User: The target is a polyhydroxyalkanoate synthesis regulator from Desulfocapsaceae, possibly just one domain: MFETIKKVAFTGMGLAALTREKAEELSKDLIAKGKLTEQEGEKFVQELIVRAEESKVALKEQTEKIVSSALSKMDLAKAADLQQLKEEIEKLRREIDVLKEHIPPS

The starting minibinder has 76 residues: SSRSDRIAFLSLMFVFKSIKNEKYDLASKVLIPVEKLLDTGDEEEVISSIFKILDDYDDEDFKEPVEKFRKELENV

Co-folded model of the target and the binder:
């Protein structure tokens, strides 16, 4: 039951877009319906939050990979466009490094 | 092609803008057709997919960036 409920929640929403407020709302609803105990609800919220942060990192890493591929494949005639992509990818790489330092190892 | 490069550039800049504004679902959805464009070069299918994503998106906070991007893609 608890594992099935987590699978449905992950399937039914964009995990990177999940807020703490939404996770708590879902947990309270499931507790009220008798599908989770209060203790299971607390664990559920924490797991969703950690997974949401991991999903944001994964999205940024996927974006970095796609931009790197684009830079190797595209014939960008305008130096300004190339410079803009390079600046954005460097910002994203720094964000990824910082976020990975703050995500607890499992 | 120059047109494919333009589509990819505009779309990736929109993905960056979406991530910066914490519109992660939108960013992840737009990345899919962009990756397909880089792999296959199917410009019209990719543009159509992106327009559908933008048409289904309903967020007042981000309406102006979405409409600007739509107009940029219409002119490629």

Where do they meet?

Reply: Every structure and effect here is computed, with no binding measurements behind it. The binder's first two helices cover a mostly helical target surface, including hydrophobic Leu59, Ile66, Val67, Met74 and Leu85 and charged Lys73, Asp81 and Glu88. The starting design is the baseline until a mutant outranks it.

User: What do the binder swaps I19Y and L38I do?

Reply: This mutant ranks far worse, with no reliable pose. Binder Ile19 originally rests against target Leu59 and Thr63, where tyrosine may be too bulky, but the two swaps cannot be separated.

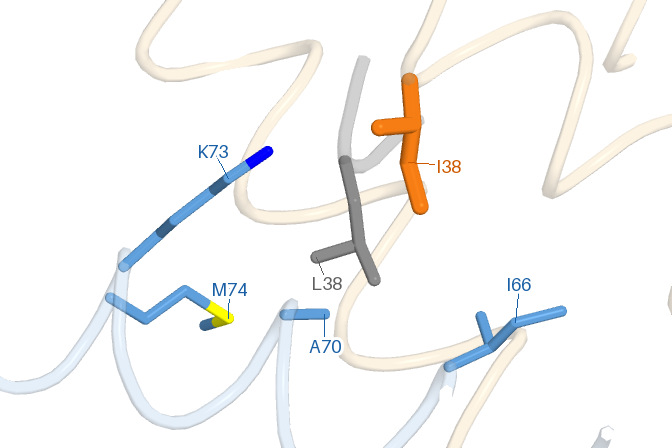
L38I beside target Ile66, Ala70, Lys73 and Met74, with the old side chain gray, the new orange and target residues blue. Only one of the repeated predictions is pictured each time, with dashes for its possible hydrogen bonds; the description keeps to bonds found in a majority of the models.

User: And I19E, E35T and L38E?

Reply: They are predicted to weaken binding sharply, and placement becomes uncertain. Charges replace binder Ile19 and Leu38, the latter covering target Ala70 and Met74. Burying carboxylates on such nonpolar patches is probably costly.

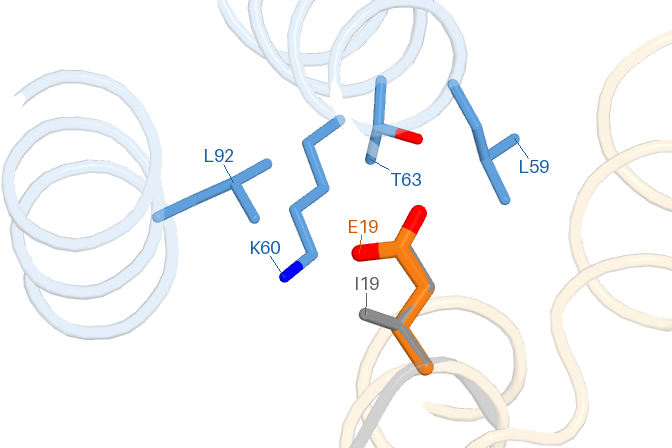
I19E overlaid on the baseline pose, near target Leu59, Lys60, Thr63 and Leu92.

User: What about D5E, F16L and E35D?

Reply: The ranking hardly moves, so the baseline stays. Binder Glu5 keeps the hydrogen bond to target Asp75's backbone and adds Leu76. Binder Leu16 loses target Val67, while Asp35 still meets target Ile66.

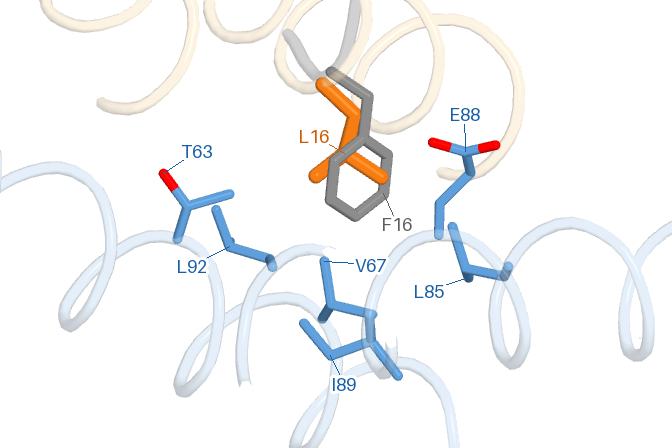
F16L among target Thr63, Val67, Leu85, Glu88 and Leu92.

User: M13L with I19M?

Reply: It ranks about level and is not kept. Binder Met19 additionally reaches target Leu92, but Leu13 loses target Glu88, which now forms a salt bridge with binder Lys20. Gains and losses may cancel.

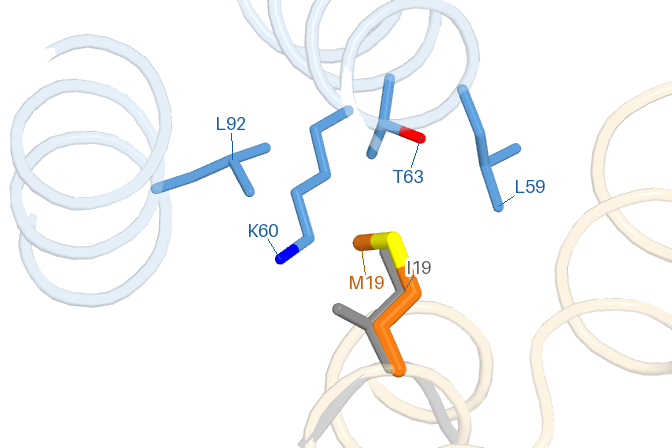
I19M near target Leu59, Lys60, Thr63 and Leu92.

User: How do D5G, D25N and L38I fare?

Reply: They are predicted to strengthen binding greatly, and all enter the baseline. Binder Ile38 adds target Ser69 and Lys73 to Ala70 and Met74, and binder Leu37 gains Met74. Gly5 gives up the hydrogen bond to target Asp75, Asn25 remains peripheral, and binder Asp39 loses its salt bridge to target Lys73. Broader packing may outweigh those losses, though no swap is isolated.

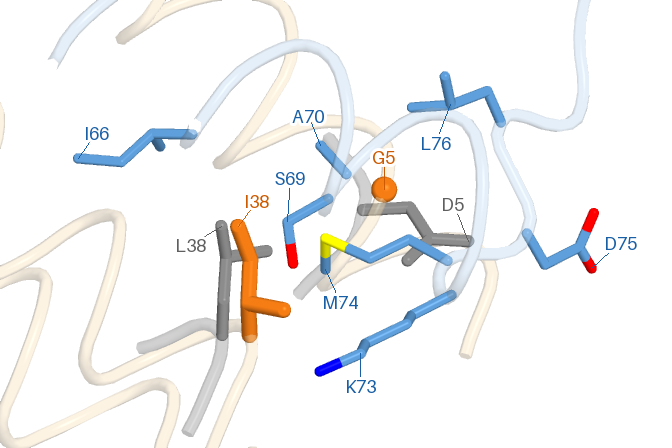
L38I and D5G with target Ser69, Ala70, Lys73, Met74 and Asp75.

User: Y24L and L31M?

Reply: The pair ranks far worse. Binder Leu24 keeps tyrosine's partners, target Ala16, Lys56 and Leu59. Target Leu59 gains binder Met31 but loses Ile19. These modest shifts do not explain the drop.

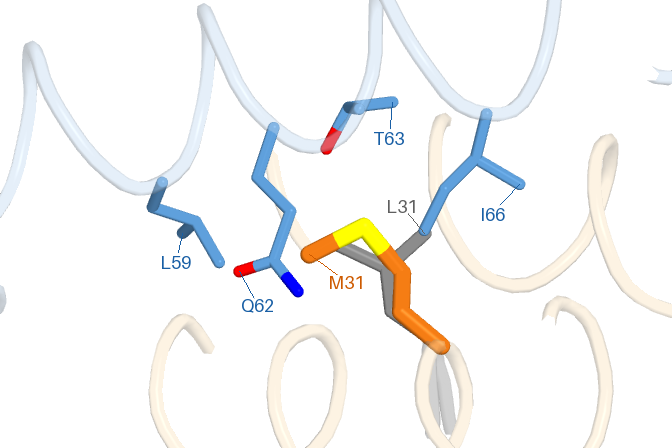
L31M against target Leu59, Gln62, Thr63 and Ile66.

User: What happens with L12I, F16M and E35N?

Reply: Predicted binding weakens greatly. Binder Ile12 gains target Leu85 and Asn35 retains target Ile66, but Met16 loses target Leu92. A flexible chain may fill that space less well than a ring.

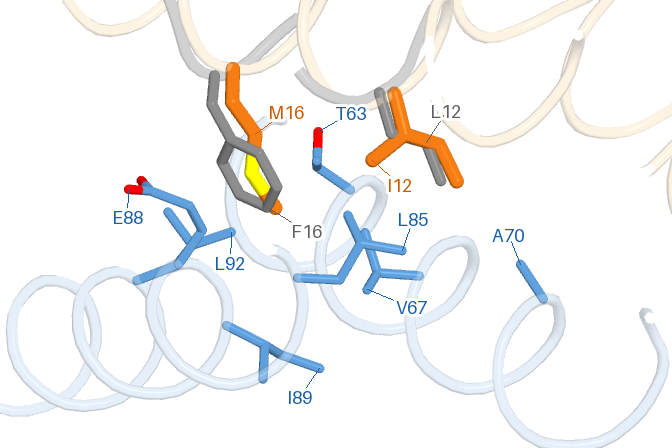
F16M and L12I near target Val67, Leu85, Glu88 and Leu92.

User: Y24G plus I38Q?

Reply: This mutant ranks far worse and has no dependable pose. Glycine removes the ring lying against target Leu59 and can destabilize a helix, while glutamine brings a polar group toward target Ala70 and Met74. Either could hurt.

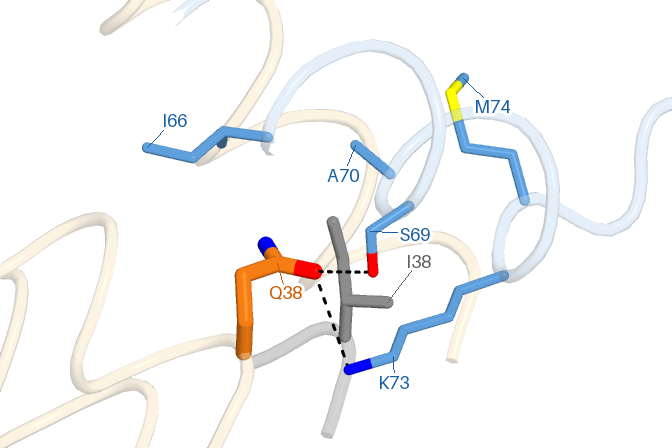
I38Q beside target Ile66, Ser69, Ala70, Lys73 and Met74.

User: And F16Y with E35Q?

Reply: They are predicted to weaken binding. Binder Tyr16 keeps the ring's contacts and hydrogen-bonds to target Ile89's backbone, while Gln35 stays on target Ile66. That bond may not repay stripping water from the hydroxyl.

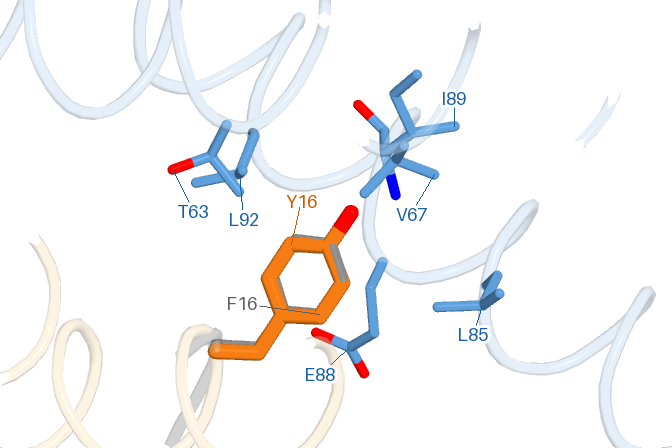
F16Y among target Thr63, Val67, Glu88, Ile89 and Leu92.

User: What about I19L and E43D?

Reply: This mutant ranks better, and both swaps join the baseline. Binder Leu19 keeps target Leu59 and Thr63 but drops Lys60. Binder Ser28 gains target Leu59, and Phe16 loses target Thr63. Position 43 has no lasting target contact, so leucine's fit is the likelier cause, though aspartate could act indirectly.

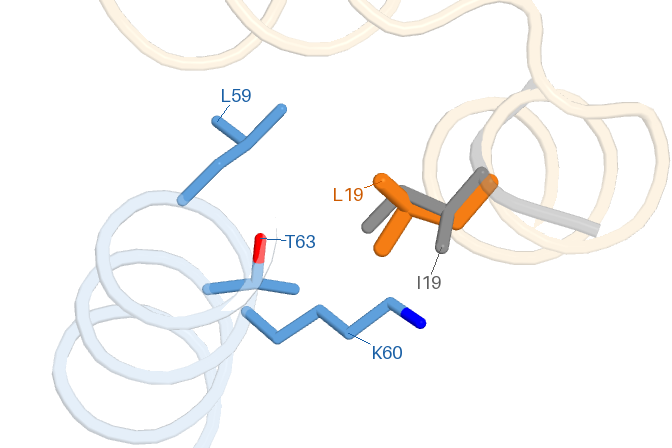
I19L beside target Leu59, Lys60 and Thr63.

User: G5W, F16N and A27M?

Reply: They rank far worse, leaving the pose unresolved. Asparagine removes the ring packed against target Val67 and Leu92, while tryptophan and methionine may crowd spots near target Met74 and Leu59.

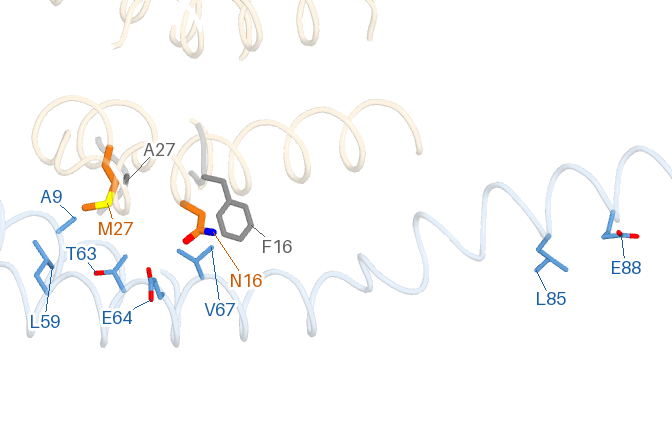
F16N and A27M with target Leu59, Thr63, Val67, Leu85 and Glu88.

User: How about G5D, F9I and K29E?

Reply: A large weakening is predicted, without a trustworthy pose. Binder Asp5 already docked in the starting design, and Lys29 has no regular target partner. That casts suspicion on losing binder Phe9's ring from target Asp81, Gln84 and Leu85.

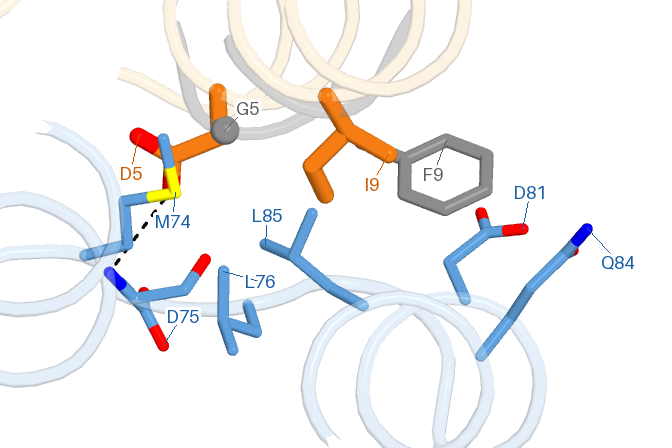
F9I and G5D near target Met74, Asp75, Asp81, Gln84 and Leu85.

User: V15H and E35V?

Reply: The mutant ranks worse. Binder His15 hydrogen-bonds to target Thr63, which valine only grazed, and Val35 keeps target Ile66. However, binder Leu19 loses Thr63 and Phe16 loses target Leu92, so histidine may displace useful packing.

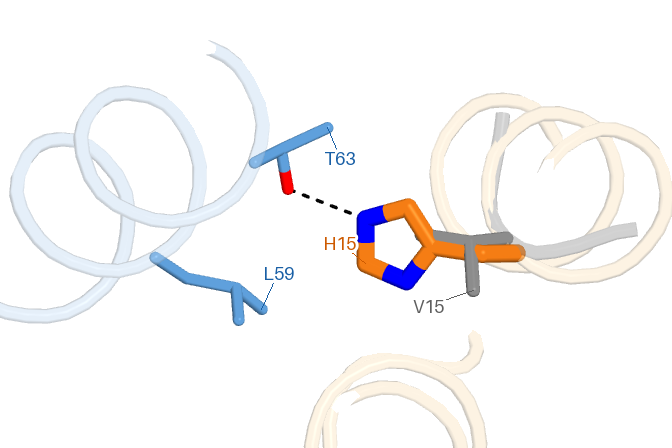
V15H next to target Leu59 and Thr63.

User: What do F16L, N25D and I38L give?

Reply: Predicted binding weakens. Binder Leu16 loses target Val67 and Leu92, Leu38 loses target Lys73, and Asp25 stays marginal. F16L was tolerated in an earlier combination, so undoing the swaps at 25 and 38 may contribute.

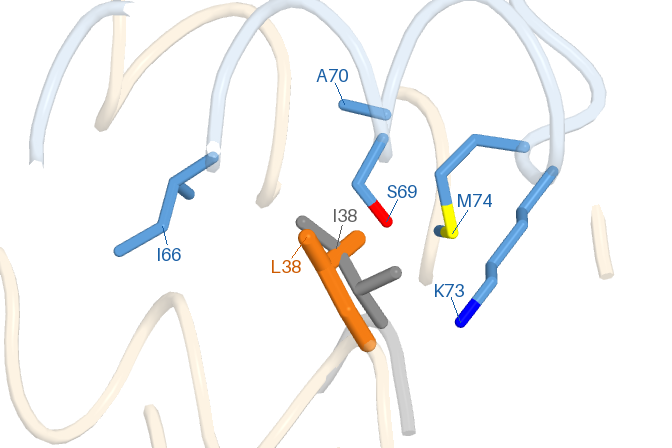
I38L against target Ile66, Ser69, Ala70, Lys73 and Met74.

User: F9L, Y24F and D39A?

Reply: Together they rank far worse. Binder Phe24 preserves tyrosine's contacts, and Ala39 gives up only a faint touch on target Lys73. Binder Leu9 loses target Gln84, and Arg6 loses its salt bridge to target Asp81, suggesting disruption around position 9.

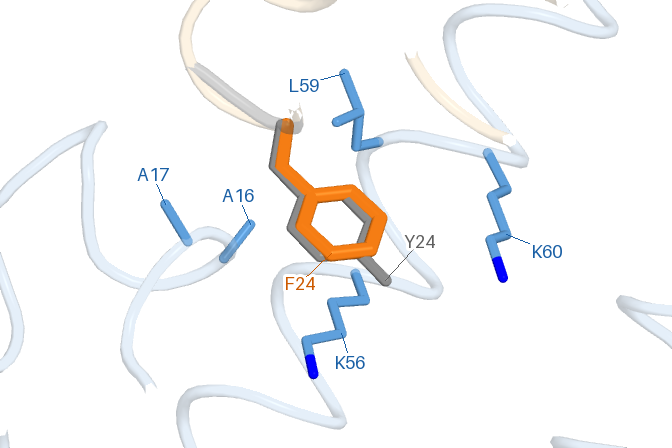
Y24F with target Ala16, Ala17, Lys56, Leu59 and Lys60.

User: And L19Q with I38V?

Reply: These are predicted to weaken binding severely, and no convincing pose emerges. Glutamine puts an amide by target Leu59, while the shorter valine may underfill the patch between target Ile66 and Met74.

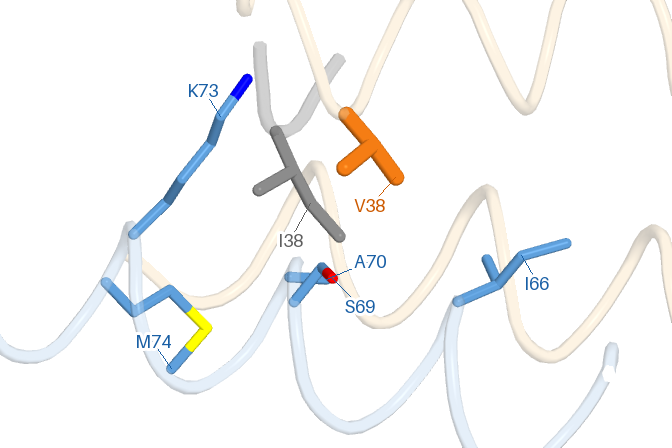
I38V near target Ile66, Ser69, Ala70, Lys73 and Met74.

User: What about S4M, R6F and N25H?

Reply: The ranking falls a long way. Binder Met4 still only brushes target Met74, and His25 now meets target Met13. Binder Phe6 escapes arginine's repulsion from target Lys78 but forfeits the Asp81 salt bridge, plausibly the greater cost.

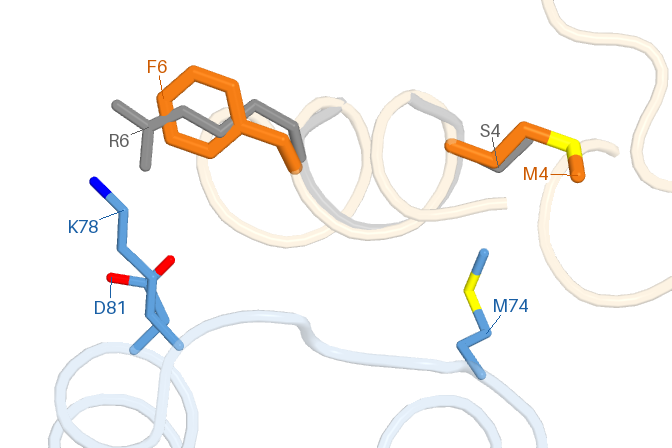
R6F and S4M near target Met74, Lys78 and Asp81.

User: Which design comes out best?

Reply: The baseline carrying D5G, I19L, D25N, L38I and E43D ranks far better than the start, with a confidently predicted interface: SSRSGRIAFLSLMFVFKSLKNEKYNLASKVLIPVEKLIDTGDDEEVISSIFKILDDYDDEDFKEPVEKFRKELENV

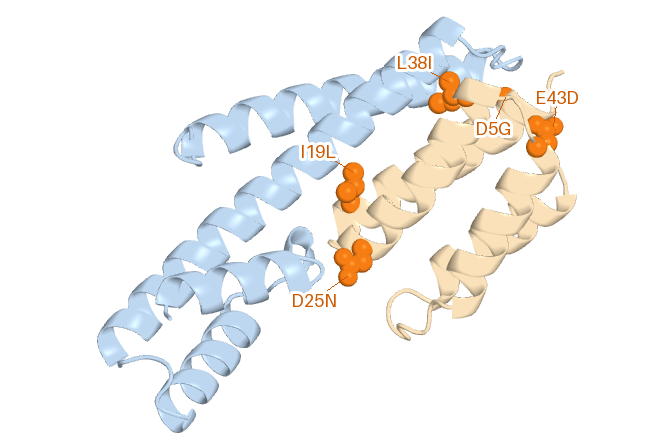
The final complex, target pale blue and binder pale orange, with side chains differing from the start as orange spheres.

User: What does this target want from a binder?

Reply: The predictions favor well-fitted hydrophobic packing, though combined swaps make individual preferences tentative. On the binder's first helix, they favor Phe9 against target Leu85, Phe16 against target Val67 and Leu92, and an aliphatic residue at 19, preferably leucine, against target Leu59 and Thr63. On the second, they favor Tyr24 over target Ala16, Ala17 and Leu59, Leu31 on target Ile66, and Ile38 spanning target Ile66 to Met74.

At the edges, the best design has glycine at 5 and pairs binder Arg6 with target Asp81 and binder Lys20 with target Glu88. The predictions argue against polar or charged residues at 16, 19 and 38, against losing the rings at 9 and 24, and against assuming that an extra hydrogen bond improves a design.